# Substitutions in a minibinder against a DUF503 domain-containing protein

The starting design was an 88-residue helical minibinder that laid helices 1 and 3 across the β-strands of its target, a DUF503 domain-containing protein from Syntrophomonadaceae. All structures and binding outcomes described here were computational estimates, and none was measured.

Target sequence: MYVIYGHCELFLPYAANLKDKRMVIRSILDRLKKRINISALEIKYQDLWQRSMLGFAAVAASQTDLNLIREAVRSTLDLHLSEAEIIGLNFDIIPIISD

Starting design: NDDDAEKAVLKALKKDLAKILEKVIDHFSKKKKASSGKKKKRLGKYIKKAKKLLKMLDKVKSIDEFKAVVKKLQALLLQYLKDEANAQ

Helix 1 lay against both ends of the target chain, around M1 and I94 to I96. Helix 3 crossed the strands, with binder Q74, L77, L78 and L81 facing a mostly nonpolar surface. Each variant was compared with the parent sequence, the best design up to that point, and all substitutions were in the binder.

1. H27->V was predicted to strengthen binding. In helix 1, H27 had hydrogen-bonded to target Y5 and rested against target I94, whereas valine only grazed I94. The hydrogen bond was apparently dispensable, but the contacts did not explain the gain. V27 was carried forward.

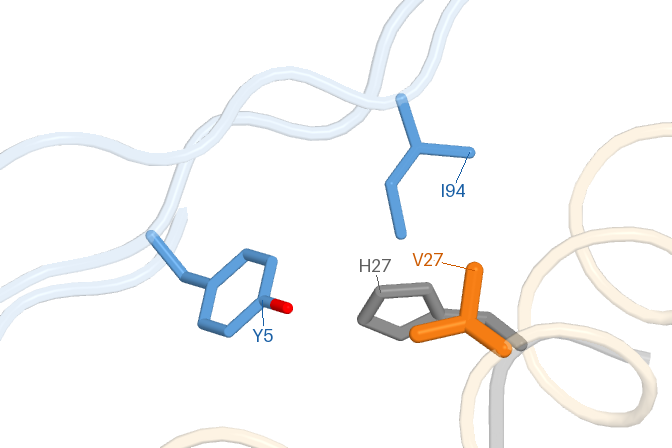
H27->V beside target Y5 and I94, with the old side chain in gray, the new one in orange and target residues in blue. Only one of the repeated predictions is pictured each time, with dashes for its possible hydrogen bonds; a bond that most other predictions lack is treated as absent in the text.

2. L78->Y ranked far lower and was dropped. From helix 3, L78 had spanned two target strands, at S39 to L41 and G55 to A57. With tyrosine, the binder could not be placed reliably, suggesting that this site had little room for a larger ring with a polar tip.

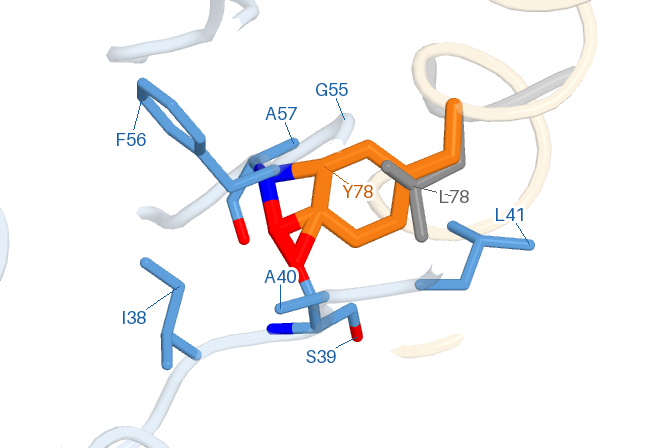
L78->Y with target S39 to L41 and G55 to A57.

3. L13->Y/K19->Y/I20->F was much less likely to bind, by the model. In the parent sequence, L13 had brushed target M1, K19 had met target I96, and I20 had contacted target M1, Y2 and I96. Three new aromatic rings on helix 1 may have crowded this region, but the variant's placement was uncertain and no single substitution could be blamed.

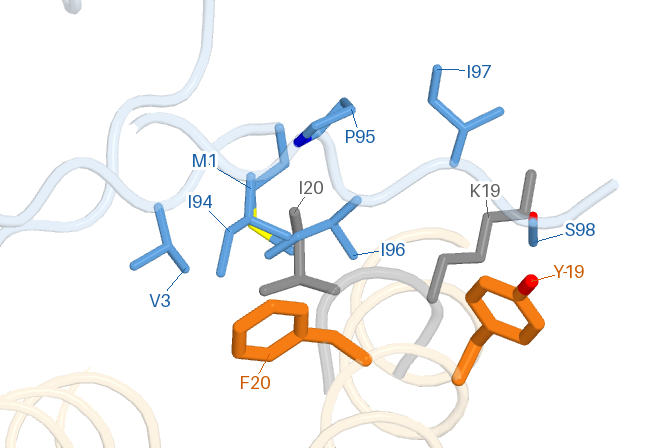
I20->F and K19->Y near target M1, V3 and I94 to S98.

4. D16->N/L81->M/A85->S had a strongly negative predicted effect. D16 had touched target M1 and I96, L81 had covered target Y5 and G6, and A85 had sat against target I43 and K44, with a backbone hydrogen bond to the latter. Although each change was chemically modest, together they left no dependable model of the complex, and their effects could not be separated.

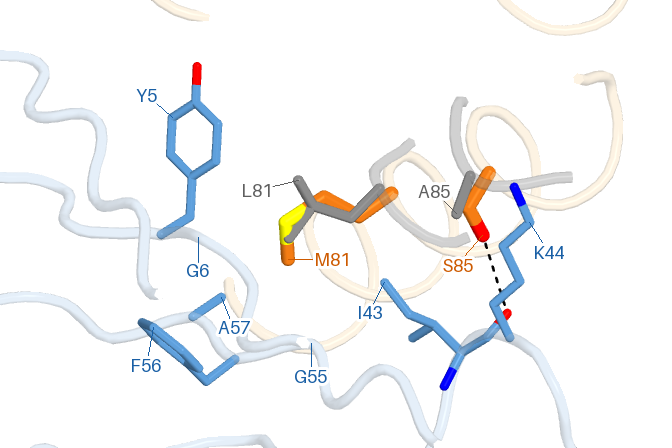
L81->M and A85->S with target Y5, G6, I43 and K44.

5. L17->F ranked about level with the parent sequence. Phenylalanine kept this helix 1 position's contact with target M1 and also reached target V59. The larger nonpolar side chain seemed to fit without adding any benefit, and leucine was retained.

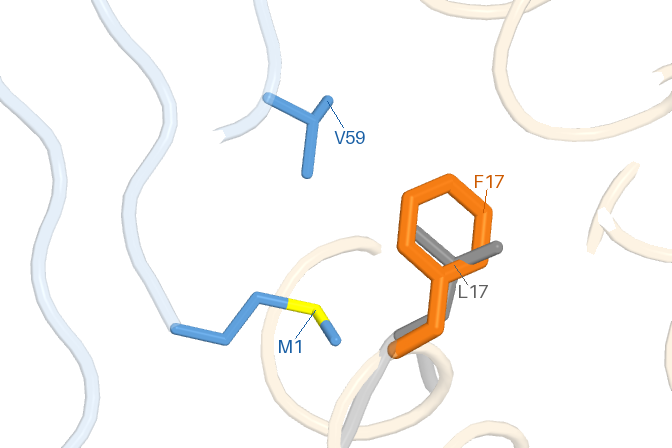
L17->F beside target M1 and V59.

6. L13->M/L78->M/K82->P was predicted to weaken binding greatly. L13 had been marginal at target M1, L78 had bridged the strands, and K82 had leaned on target I43. No reliable binding mode emerged. Proline may have distorted helix 3, or flexible methionine may have filled the L78 site less well, but neither was tested alone.

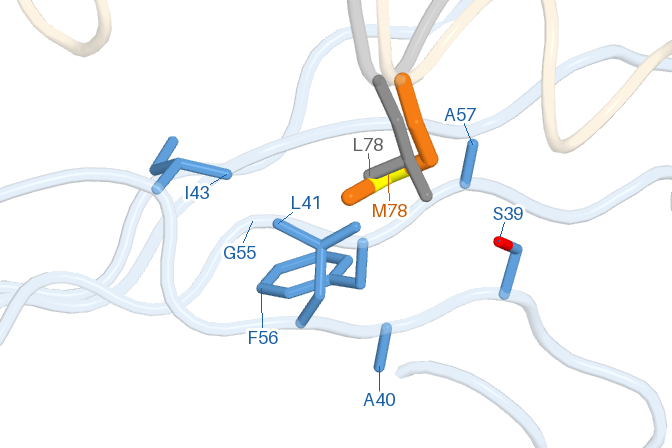
L78->M with target S39 to L41, I43 and G55 to A57.

7. I20->Y/L73->V/L81->Y ranked far below the parent sequence. I20 had lain against target M1, Y2 and I96, and L81 against target Y5 and G6, while L73 had only skimmed target V3 and V59. The new contacts could not be established. Bulky tyrosines at two aliphatic contact positions were a plausible, unproven cause.

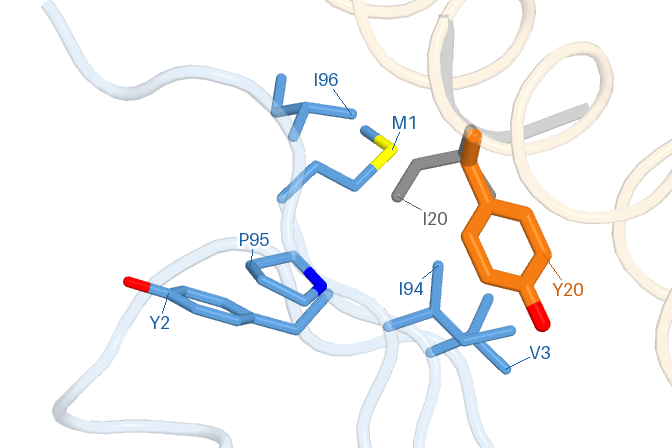
I20->Y overlaid on the parent sequence's pose, with target M1 to V3 and I94 to I96.

8. L17->E made binding much less likely, by the model. Leucine had rested on target M1, and the glutamate variant found no well-defined position on the target. A carboxylate is costly to remove from water, which probably made it a poor match for this nonpolar spot.

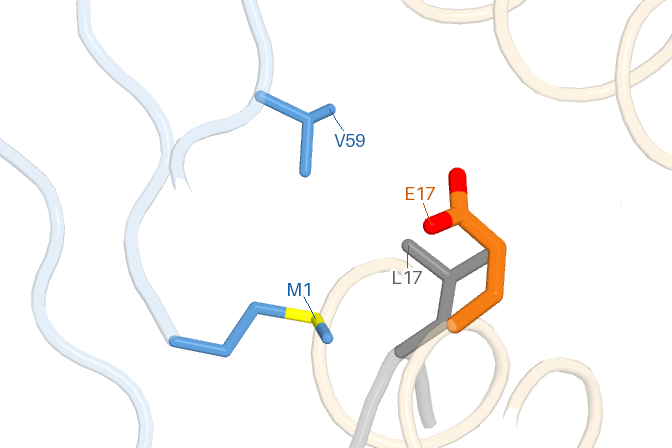
L17->E beside target M1 and V59.

9. For L17->H, the predicted effect was strongly negative. Histidine still met target M1, but binder I20 lost target Y2, binder V70 lost target V59, and binder Q74 lost its hydrogen bond to the V59 backbone. Gains along helix 1, including a salt bridge from K19 to target D99, did not compensate. Taken with the phenylalanine and glutamate variants, this suggested that position 17 needed a hydrophobic side chain.

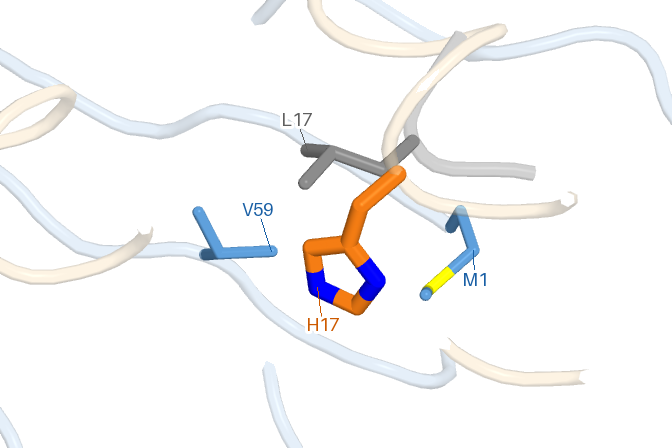
L17->H beside target M1 and V59.

10. Q74->L was predicted to weaken binding. In helix 3, glutamine had hydrogen-bonded to target S39 and to the backbone of target V59. Leucine lay against target A57, A58 and V59 but could form neither bond, and binder L17 lost touch with target M1. Nonpolar contact apparently could not replace the polar links, and Q74 stayed.

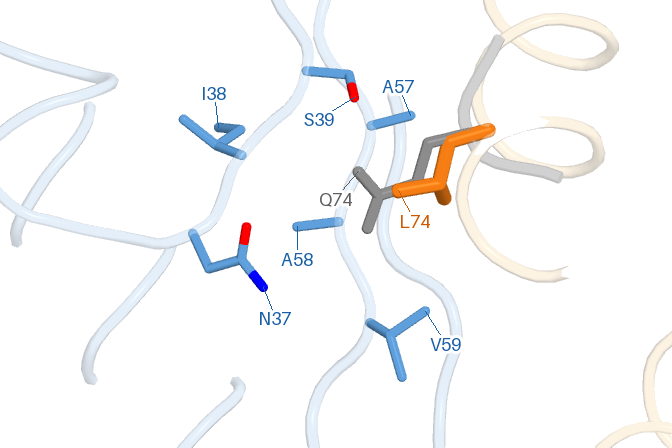
Q74->L with target S39 and A57 to V59.

11. L77->F ranked higher. Leucine had contacted target A57, whereas phenylalanine reached from helix 3 to target V3, Y5 and I94. Binder V24 and V27 also settled against I94, although binder I20 lost target Y2 and I96. The ring probably filled the hydrophobic space over these strands more completely. F77 joined V27 in the parent sequence.

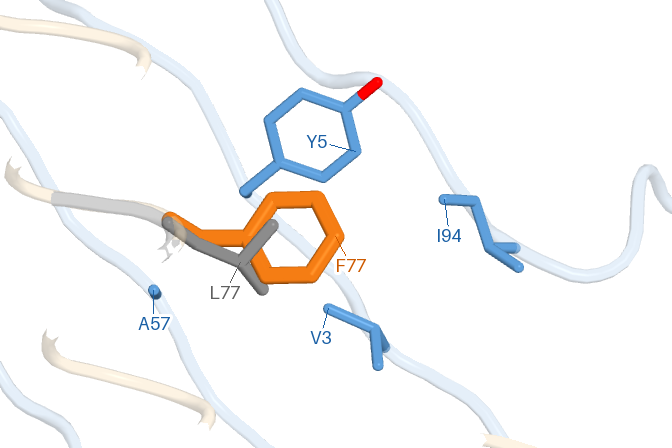
L77->F with target V3, Y5, A57 and I94.

12. K23->R left predicted binding essentially unchanged. On helix 1, arginine kept lysine's contact with target I94 and exchanged target P95 for I97. Nearby binder residues gained contacts with target Y2 and I96, while binder V24 lost I94. The rearrangement brought no net advantage and was not adopted.

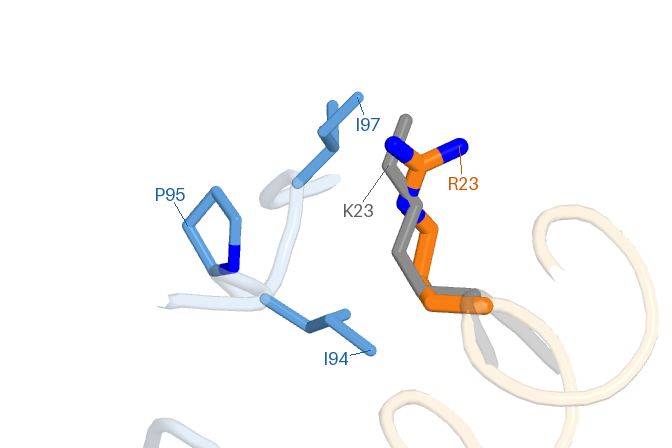
K23->R beside target I94, P95 and I97.

13. Q74->T ranked lower. Threonine preserved the hydrogen bond to target S39 and the contacts with target A57 and A58, but not the bond to the target V59 backbone. Both substitutions at position 74 lost that bond, suggesting that glutamine's reach mattered along with its polarity.

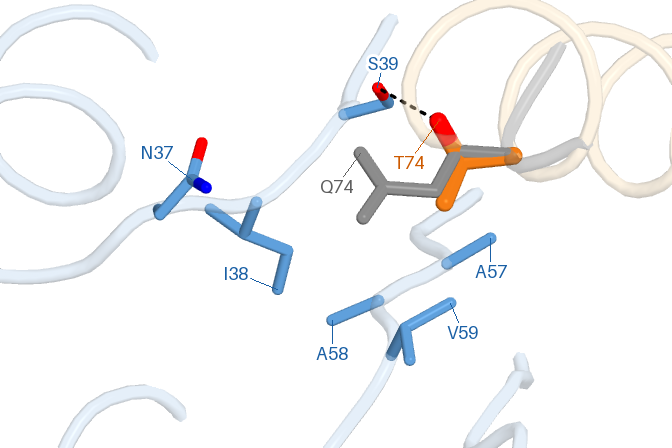
Q74->T with target S39 and A57 to V59.

14. L17->F/L73->W/F77->N was predicted to weaken binding sharply, and its placement on the target was unreliable. F17, beside target M1, had been tolerated alone in an earlier parent sequence. The likelier causes were therefore the loss of the F77 ring from target V3, Y5 and I94, or the bulk of tryptophan where L73 had lightly touched target V3 and V59.

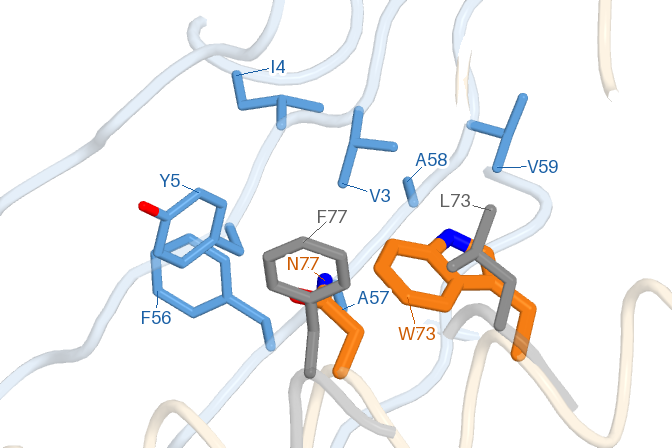
F77->N and L73->W overlaid on the parent sequence's pose, with target V3 to Y5 and F56 to V59.

15. K23->L had a neutral predicted effect. Leucine stayed against target P95 and gave up target I94. Since lysine, arginine and leucine ranked alike, a positive charge seemed unnecessary here. K23 was kept.

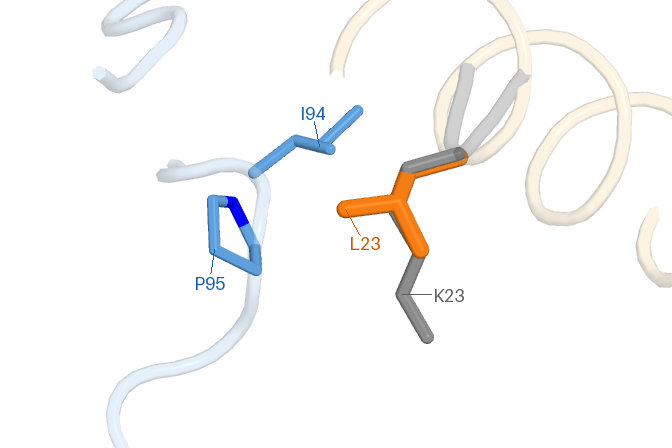
K23->L beside target I94 and P95.

16. K39->R/E65->Q/K71->N was more likely to bind, by the model. Binder positions 39 (helix 2) and 65 (helix 3) had no consistent target contact before or after. K71, in helix 3, had hydrogen-bonded to target N37, whereas asparagine only brushed target N37 and S39. Binder I20 gained target P95. These small shifts did not clearly explain the improvement or single out a substitution, and all three were carried forward.

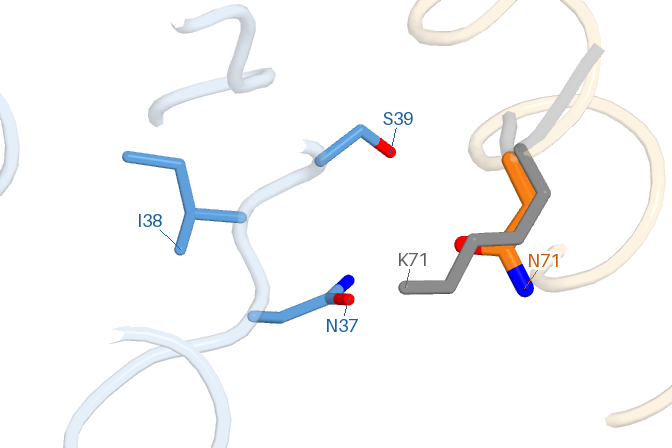
K71->N near target N37, I38 and S39.

17. L13->A/L78->R/K82->R ranked much lower and gave no trustworthy complex. L13 had made slight contact with target M1 and K82 had met target I43, while L78 had sat on the mostly nonpolar strands around target L41 and A57. A long, charged arginine at position 78 was the most plausible cause, although it was not isolated.

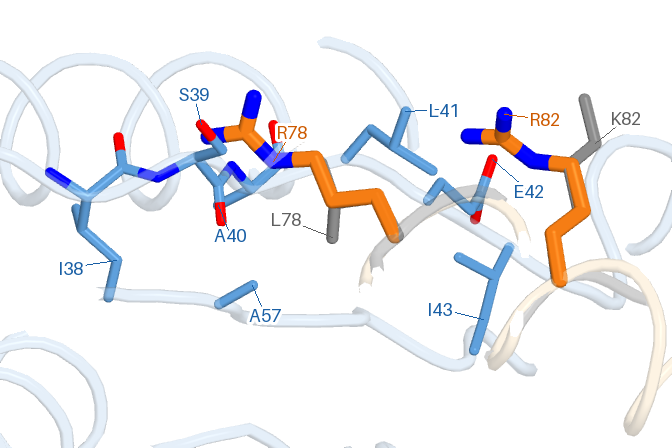
L78->R and K82->R overlaid on the parent sequence's pose, with target I38 to I43 and A57.

18. V60->A ranked about the same and was not retained. This binder loop position had no persistent contact with the target as either valine or alanine, consistent with the lack of effect.

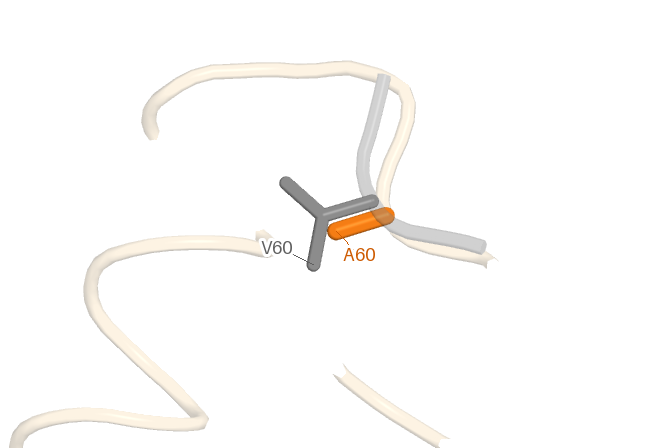
V60->A, with no target residue near enough to be drawn.

The best design overall was variant 16, which carried H27->V/K39->R/E65->Q/K71->N/L77->F. It ranked far higher than the starting design, and its interface was predicted with confidence.

Final design: NDDDAEKAVLKALKKDLAKILEKVIDVFSKKKKASSGKRKKRLGKYIKKAKKLLKMLDKVKSIDQFKAVVNKLQALFLQYLKDEANAQ

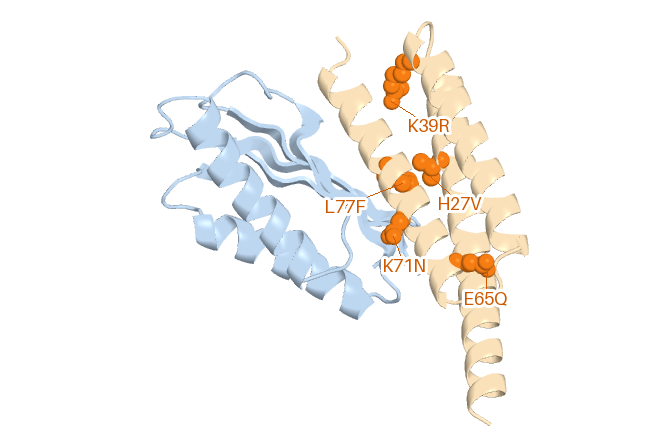
The final complex, with the target in pale blue, the binder in pale orange and side chains that differ from the start as orange spheres.

Overall, the predictions favored a hydrophobic helix 3 face with a long polar side chain set into it. That meant an aromatic ring at binder position 77 over target V3, Y5 and I94, leucine at 78 across the strands, and glutamine at 74 reaching both target S39 and the V59 backbone. On helix 1, they favored leucine or phenylalanine at 17 against target M1, and valine over histidine at 27, while position 23 was permissive. Binder I20, L81, K82 and A85 appeared worth keeping, although they were changed only in combinations. The predictions argued against polar or charged residues at 17, shorter or nonpolar residues at 74, and tyrosine at 78. With less certainty, they also disfavored charge at 78, proline in helix 3, and several bulky aromatic residues added at once.